The target is a NIPSNAP family protein from the Terrabacteria group: MVYELRVYRCMPGRKADVLTRFRDHTMGFFRKHGIHVVGFWETAVGELDELTYITRYESWEDREKKWGAFQADPEWHRVREKSHERGWLVEHIRTALLTATDFSPKV

The starting antibody Fv, numbered sequentially along each chain, is: VH: QVQLVQSGAEVKKPGSSVKVSCKASGGIFRSYSYSWVRQAPGQGLEWMGGILPAFGSTNYAQKFQGRVTITADESTSTAYMELSSLRSEDTAVYYCARKELLADYENFTIVWGQGTMVTVSS VL: QSVLTQPPSVSGAPGQRVTISCTGGNSNVKLFNNAHWYQQLPGAAPKLLIYGDGERASGVPDRFSGSQSGTSASLAITGLQADDEADYYCQSKDLKTLQYFFGGGTQLTVL

Structure prediction before any mutation:
């Protein structure tokens, strides 16, 4: 199992739009392409314009296939372009590739 | 700043093997994938395979399956490609290239080594 | 024979626009948001020009642009200059096998 941490730093004033795109669109594409999400979190204290989530894959190869298919989906591209009509939503995405320790609960 | 420095040119006999090194500077070695690409004189680019040092996993082009071995040594930040059972058709420049595993669209890069000429002749 | 098909050569006069095509044909290679373009000057290693959905690599002037669909990709060069004379390669991968493929290359001549 391999996990990918993704921390979105939203453009000022755009976090609600990021959350709406995930709720209304991105989650559907994740299901379509078999991308498992461990969870989504907002930063309660700290950098408040953030959305944090973790995906899980069987391997890096599984991630390349599933994420690649998602990124290559023309319907997703259309949604993403539409969401940026009034400017970019996300300033920066910090990512990390994680493996579980032997003491980690299963997620 | 970011550089891939490859080992020097080699002249080899048919039937032998060659091992080309690719030493990386800059960045964290395991954060990248490393690929090997060759180019015969006057010909196009041909992907040979690659390695993910973080997982030790390899993927080889079908044409080279069984003849190519790609390895990595994190302690020296060096990737290697070994090609066995050499023939005259294997005469080419061999390049290493690297890219970040988790690429950011704003700063995506692919860095290439300078190339290593391998000549196979009797 | 190459999985990705490019014209062997194209030419243009200084200041003109040229395009270079890359098609996957009957392969499982996906080109939408998955095509890279490289420039190779004589005697040099390849240099990344275009990646992703037409993004330019750092330092690449905006007269280079990429476009793609599910079955083809195109590199466009406007304001053609003498030092654009080079070989150009597309690259993509088969999303099922994760094998990478280069096109056969296109020699650009500036007349």
């Amino acid at each position: 199992m391999v996990y990918e941490l993704r921390v979105y730093r939203c453009m000022p004033g755009r976090k609600a739009d990021v959350l709406t795109r995930f709720r209304d669109h991105t989650m559907g594409f994740f299901r379509k392409h078999g991308i498992h999400v461990v969870g989504f979190w907002e930063t309660a204290v700290g950098e408040l314009d953030e959305l944090t989530y973790i995906t899980r894959y069987e391997s890096w190869e599984d991630r390349e296939k599933k994420w690649g298919a998602f990124q290559a989906d023309p319907e997703w591209h259309r949604v993403r372009e539409k969401s940026h009509e009034r400017g970019w939503l996300v300033e920066h995405i910090r990512t990390a590739l994680l493996t579980a320790t032997d003491f980690s609960p299963k997620v | 700043q970011v550089q891939l420095v490859q080992s020097g040119a080699e002249v080899k006999k048919p039937g032998s093997s060659v091992k080309v090194s690719c030493k990386a500077s800059g960045g964290i070695f395991r954060s990248y994938s490393y690929s090997w690409v060759r180019q015969a004189p006057g010909q196009g680019l041909e992907w040979m395979g690659g390695i993910l040092p973080a997982f030790g996993s390899t993927n080889y082009a079908q044409k080279f399956q069984g003849r190519v071995t790609i390895t990595a040594d994190e302690s020296t930040s060096t990737a290697y490609m070994e090609l066995s059972s050499l023939r005259s058709e294997d005469t080419a420049v061999y390049y290493c290239a690297r890219k970040e595993l988790l690429a950011d669209y704003e700063n995506f890069t692919i860095v290439w080594g300078q190339g290593t000429m391998v000549t196979v002749s009797s | 024979q190459s999985v990705l098909t490019q014209p062997p050569s194209v030419s243009g006069a200084p200041g003109q626009r040229v395009t270079i095509s890359c098609t996957g044909g009957n392969s499982n290679v996906k080109l939408f948001n998955n095509a890279h373009w490289y420039q190779q000057l004589p005697g040099a290693a390849p240099k990344l020009l275009i990646y992703g959905d037409g993004e330019r690599a750092s330092g690449v002037p905006d007269r280079f642009s990429g476009s793609q669909s599910g079955t083809s990709a195109s590199l466009a060069i406007t304001g053609l200059q003498a030092d654009d004379e080079a070989d150009y390669y597309c690259q993509s991968k088969d999303l099922k096998t994760l094998q990478y493929f280069f096109g056969g290359g296109t020699q650009l001549t500036v007349l």

Every structure and binding outcome described here is computationally predicted rather than measured.

The first trial substitutes D to T at heavy position 104 and F to M at light position 32, and the prediction points to a gain in affinity. Heavy D104 only grazes target I93, whereas threonine rests against it, plausibly because an uncharged, methyl-bearing side chain better suits a hydrophobic neighbour. Light F32 has no stable contact, and methionine merely brushes target A72. Neither substitution can be credited alone, and both enter the baseline, the best design so far.

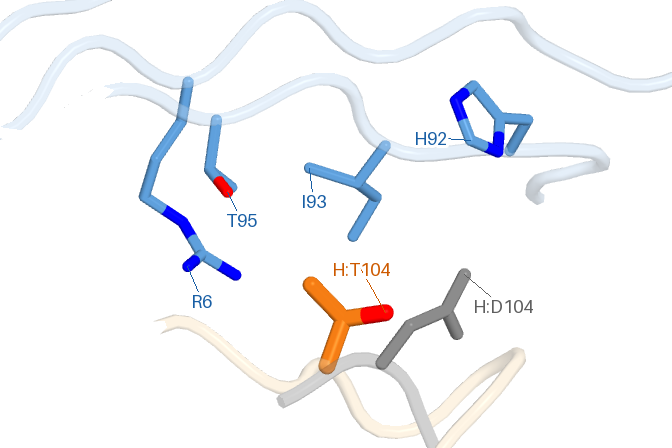
D to T at heavy position 104, with the old side chain gray, the new one orange, and target R6, H92, I93 and T95 blue. Throughout, dashed lines are the polar contacts of just the one model drawn; the discussion ignores those that don't recur across predictions.

Predicted binding after N to S at light position 33 is stronger. Both side chains make only glancing contact with target A72, so the contacts do not explain the gain. The serine is carried forward.

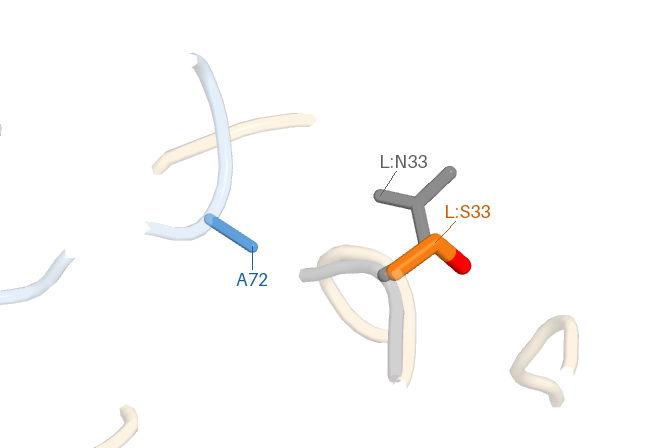
N to S at light position 33, beside target A72.

With L to I at heavy position 102, K to R at light position 93 and L to V at light position 98, the modelled association seems to deteriorate sharply. In the baseline, heavy L102 lies among target E4, W60, T95, A96 and L97, light K93 forms a salt bridge with target E64, and light L98 lies along target E61, E64 and K65. The variant cannot be placed reliably on the target, so its contacts are unknown, and it is discarded.

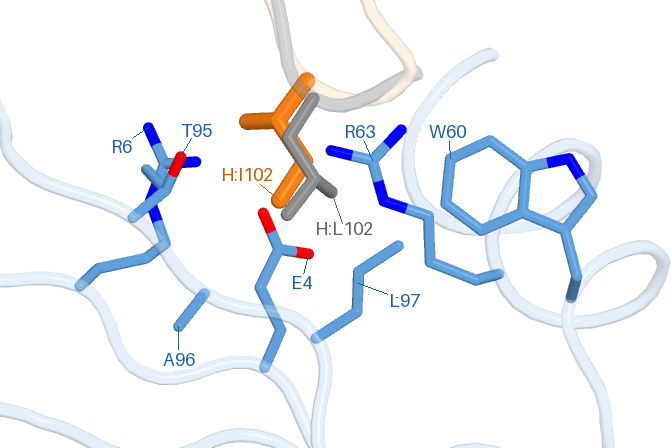
L to I at heavy position 102, among target E4, W60, T95, A96 and L97.

Against the baseline, K to R at light position 93 alone is predicted to leave binding about unchanged. Arginine preserves the positive charge and the salt bridge with target E64, which suggests that the preceding loss involves one or both leucine substitutions. The baseline keeps its lysine.

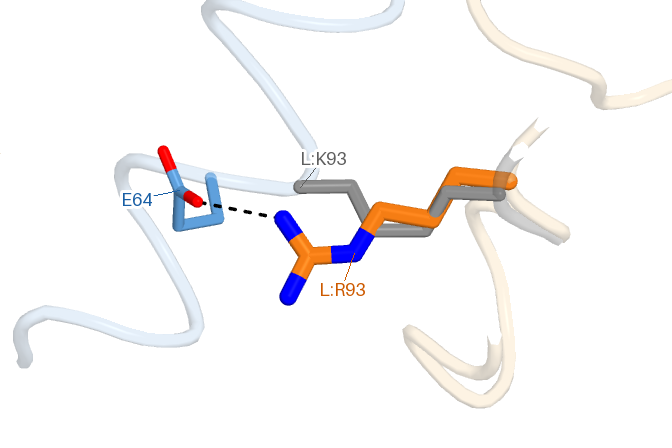
K to R at light position 93, beside target E64.

For M to Y at position 32, S to N at position 33 and A to P at position 35, all in the light chain, the computed result is a probable loss in affinity. Light Y32 and N33 engage target A72 more closely than their predecessors, the asparagine through a hydrogen bond to its backbone, while light position 35 still lacks a lasting contact. However, light N34 loses its hold on target Q71 and A72, and light D53 no longer rests against target H77. These losses may outweigh the local gains, and the baseline stands.

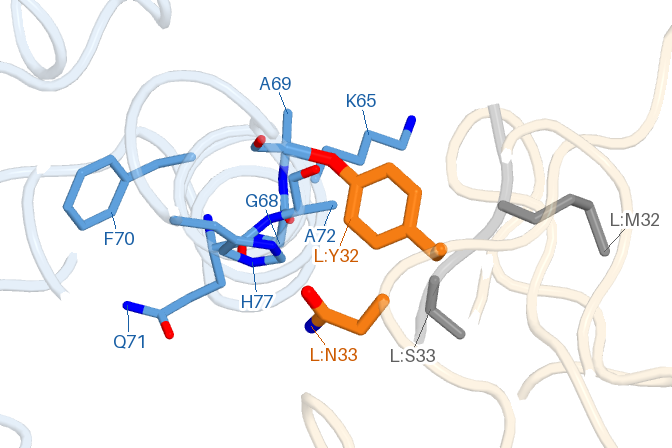
M to Y at light position 32 and S to N at light position 33, near target Q71, A72 and H77, with the old binder overlaid on the new pose.

Binding after Y to G at heavy position 105, L to V at light position 31 and L to W at light position 98 is predicted to be far weaker. Glycine gives up the tyrosine's contact with target R80, light position 31 has no stable partner either way, and tryptophan meets the same residues as the leucine it replaces. The binder shifts, gaining contacts that include a salt bridge from heavy K99 to target E64, but parting heavy L102 from target E4 and W60, and heavy T104 from target I93. Loop flexibility or added bulk could be responsible, and nothing is retained.

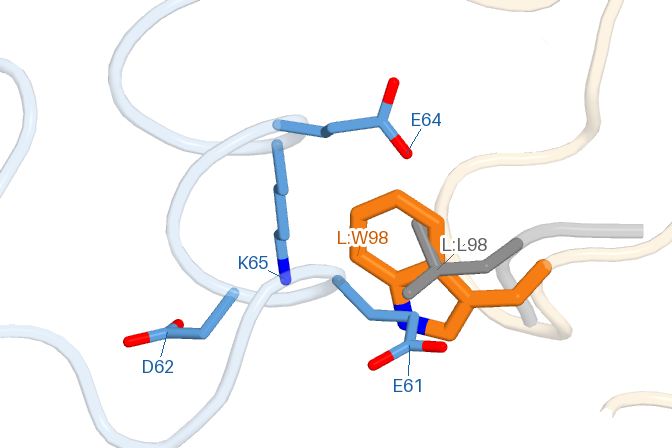
L to W at light position 98, near target E61, E64 and K65, with the old binder overlaid on the new pose.

With S to I at position 33, K to H at position 93 and L to Y at position 98, all in the light chain, the computed association appears to worsen greatly. No trustworthy arrangement of the complex emerges. Histidine, being mostly neutral, may replace lysine poorly opposite target E64, and tyrosine may fit the helix less well than leucine, but both ideas are conjecture. The baseline is unchanged.

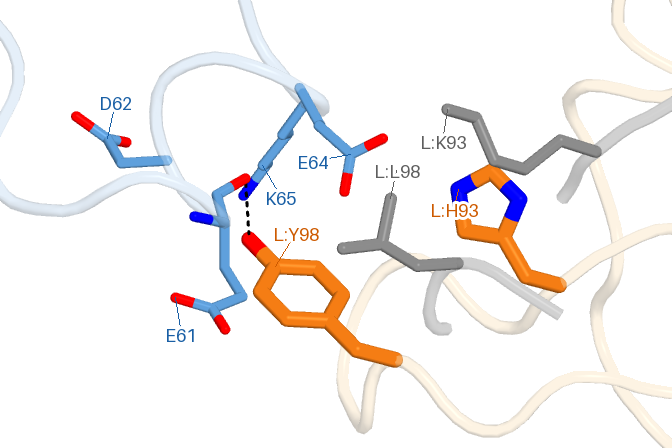
L to Y at light position 98 and K to H at light position 93, near target E61, E64 and K65.

Relative to the baseline, T to V at heavy position 104, E to G at light position 55 and L to F at light position 95 are predicted to make a much poorer binder. Valine loosens the contact with target I93, glycine removes a salt bridge with target R80, and phenylalanine keeps target G68 but loses A69. Heavy L102 also leaves target E4, and light N34 leaves target Q71 and A72. The damage is too dispersed to assign to one substitution, and all are dropped.

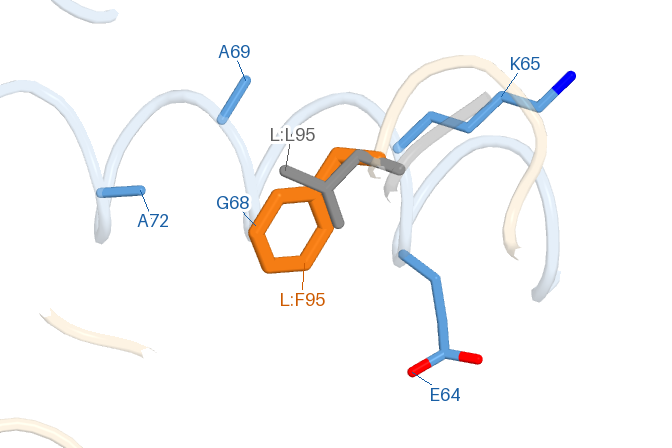
L to F at light position 95, near target G68 and A69.

The prediction for L to V at light position 98 alone is a large loss in affinity. Leucine spans target E61, E64 and K65 on one helical face, whereas the shorter valine reaches only K65. These charged residues have aliphatic stems, which leucine apparently has the length and shape to cover. This substitution could by itself account for the loss in the third trial, and the leucine stays.

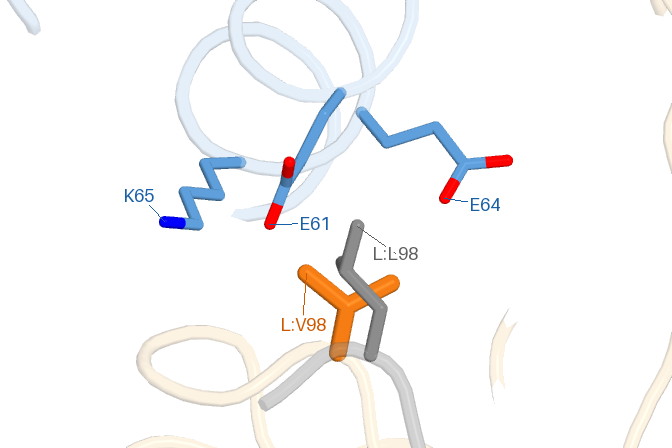
L to V at light position 98, beside target E61, E64 and K65.

Modelled binding after F to Y at heavy position 55 and E to V at heavy position 106 is weaker. Tyrosine keeps the ring's contacts with target W60 and L97, and valine settles against target E91 and H92, which glutamate only skims along with I93. The contacts offer no clear explanation, although a hydroxyl in a hydrophobic patch may be costly. Neither substitution is kept.

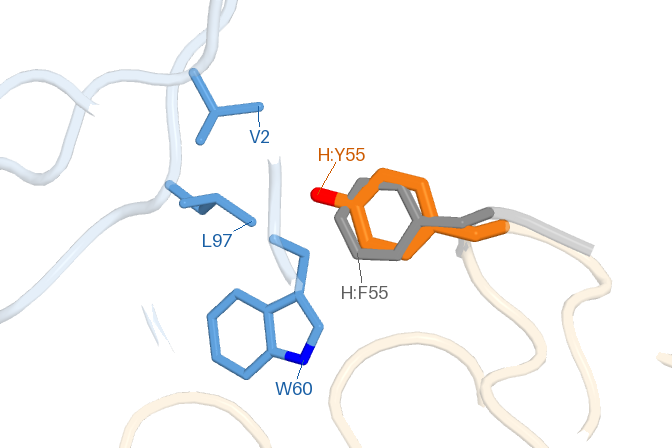
F to Y at heavy position 55, near target V2, W60 and L97.

With L to I at heavy position 101, the predicted association seems to hold. Both isomers lie against target W60, suggesting that this hydrophobic contact tolerates a change in branching. The baseline retains leucine.

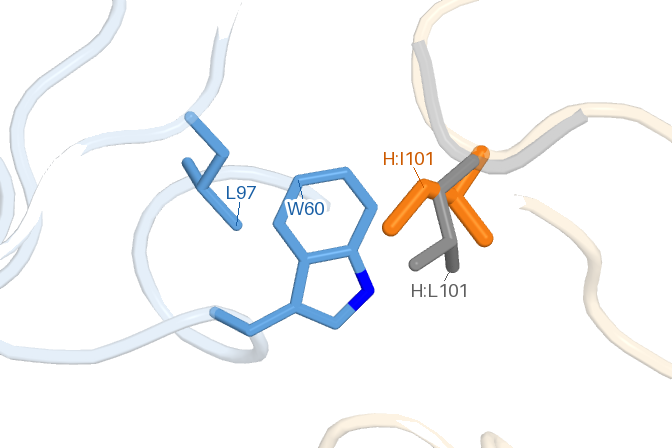
L to I at heavy position 101, near target W60 and L97.

Against the baseline, Y to T at heavy position 105, D to S at light position 53 and L to N at light position 98 are expected to leave a far poorer binder. Threonine exchanges target R80 for a faint contact with I93. Serine forfeits the salt bridge with target R80 and only brushes Q71 and H77, while asparagine disengages from the helix. The binder shifts, and both the contact of heavy T104 with target I93 and the backbone hydrogen bond between light K96 and target K65 disappear. Several supports seem to fail together, and the variant is set aside.

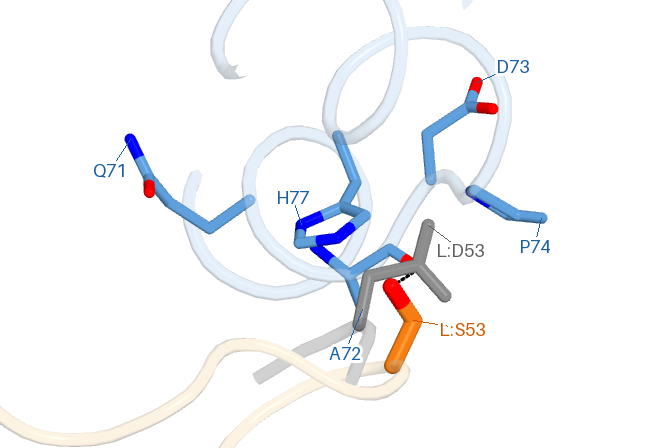
D to S at light position 53, near target Q71, P74 and H77, with the old binder overlaid on the new pose.

For A to I at position 35, K to R at position 93 and K to T at position 96, all in the light chain, the prediction indicates a gain in affinity. Isoleucine, like alanine, has no stable target contact, and arginine maintains the salt bridge with target E64. Threonine keeps the backbone hydrogen bond with target K65 while removing a positive charge near that lysine, which may ease repulsion. Elsewhere, heavy E106 gains contact with target V90. Arginine alone made little difference earlier, but the source of the gain is unresolved, and all three substitutions join the baseline.

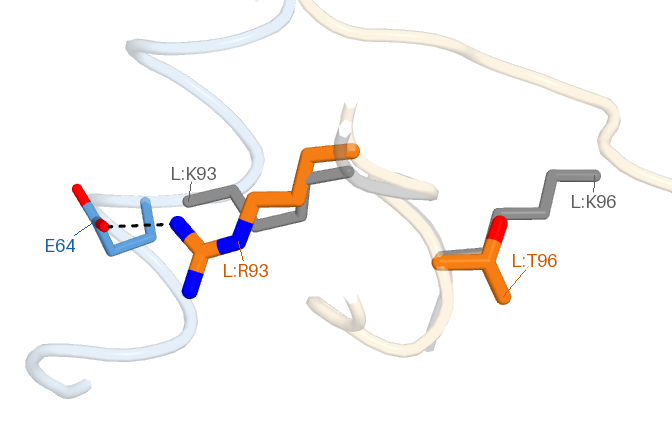
K to R at light position 93 and K to T at light position 96, with target E64.

Computed binding after T to D at heavy position 104, N to Y at light position 34 and T to D at light position 96 is weaker. Heavy D104 trades target I93 for a salt bridge with R6, and light D96 preserves the backbone bond with target K65. Light Y34 lies against target Q71 and A72 but lacks asparagine's hydrogen bonds to the Q71 backbone and H77. Heavy Y105 gains target Q71, while heavy E106 loses target V90 and light Q68 loses target H77. The new contacts apparently fail to compensate, so the baseline remains.

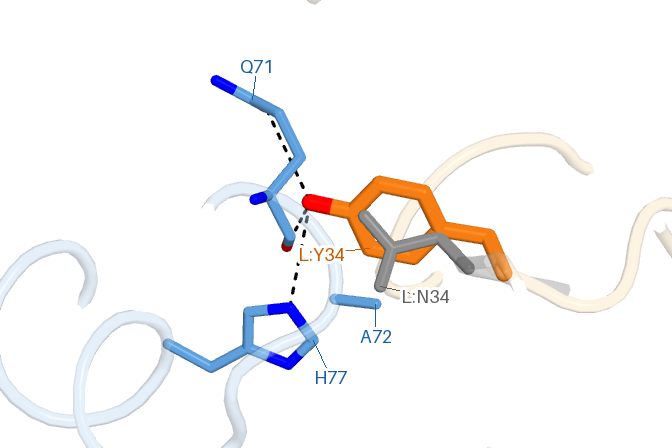
N to Y at light position 34, beside target Q71, A72 and H77.

With L to Y at heavy position 52 and N to H at light position 34, the modelled association seems to deteriorate. Tyrosine keeps target W60 and adds a hydrogen bond to E64, and heavy S57 gains one to target E61. Histidine retains target Q71 and A72 but loses the hydrogen bond to H77. Heavy E106, light Q68 and light L95 also lose target V90, H77 and A69, respectively. Both replacements of light N34 thus implicate its bond to target H77, though neither is tested alone. The pair is rejected.

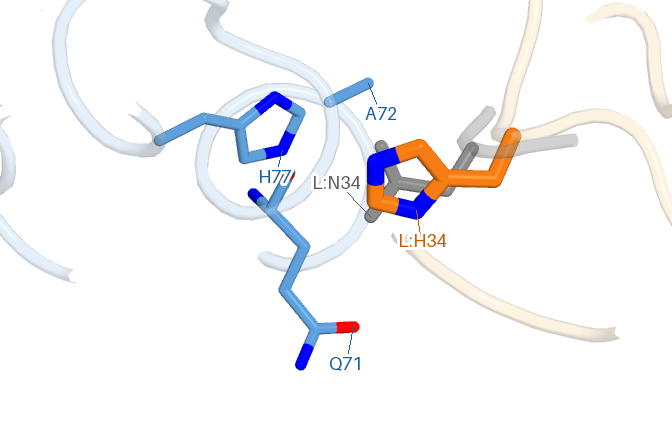
N to H at light position 34, beside target Q71, A72 and H77.

The best design overall, predicted to bind far better than the starting antibody, comes from the thirteenth trial: VH: QVQLVQSGAEVKKPGSSVKVSCKASGGIFRSYSYSWVRQAPGQGLEWMGGILPAFGSTNYAQKFQGRVTITADESTSTAYMELSSLRSEDTAVYYCARKELLATYENFTIVWGQGTMVTVSS VL: QSVLTQPPSVSGAPGQRVTISCTGGNSNVKLMSNIHWYQQLPGAAPKLLIYGDGERASGVPDRFSGSQSGTSASLAITGLQADDEADYYCQSRDLTTLQYFFGGGTQLTVL

It carries T104 in the heavy chain and M32, S33, I35, R93 and T96 in the light chain, and its interface is modelled with confidence.

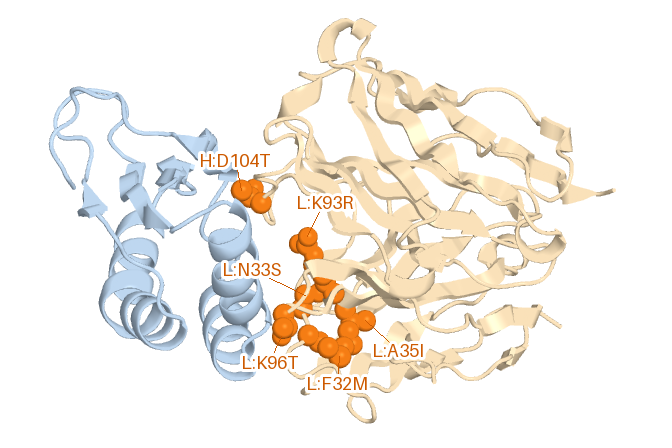
The final complex, with the target pale blue, the binder pale orange and side chains that differ from the start as orange spheres.

The predictions favor a binder that covers the hydrophobic patch around target W60 and L97 with nonpolar side chains, here heavy L52, F55, L101 and L102, with isoleucine tolerated at position 101. In the favored design, heavy T104 and E106 meet the surface around target I93. Target R80 is held by aromatic heavy Y105 and acidic light D53 and E55, while the small amide of light N34 bonds to target H77 and the Q71 backbone. Along the target helix from E61 to A69, the models favor leucine at light position 98 most clearly, together with a positive charge at light position 93, leucine at 95 and a backbone hydrogen bond at 96.

The firmest predicted liability is shortening light L98 to valine. Aromatic or polar replacements there, removal of the partners of target R80, and larger residues at light position 34 also appear unfavorable, although only in combined substitutions. New hydrogen bonds or salt bridges do not improve predicted binding in the trials where established contacts are lost alongside them.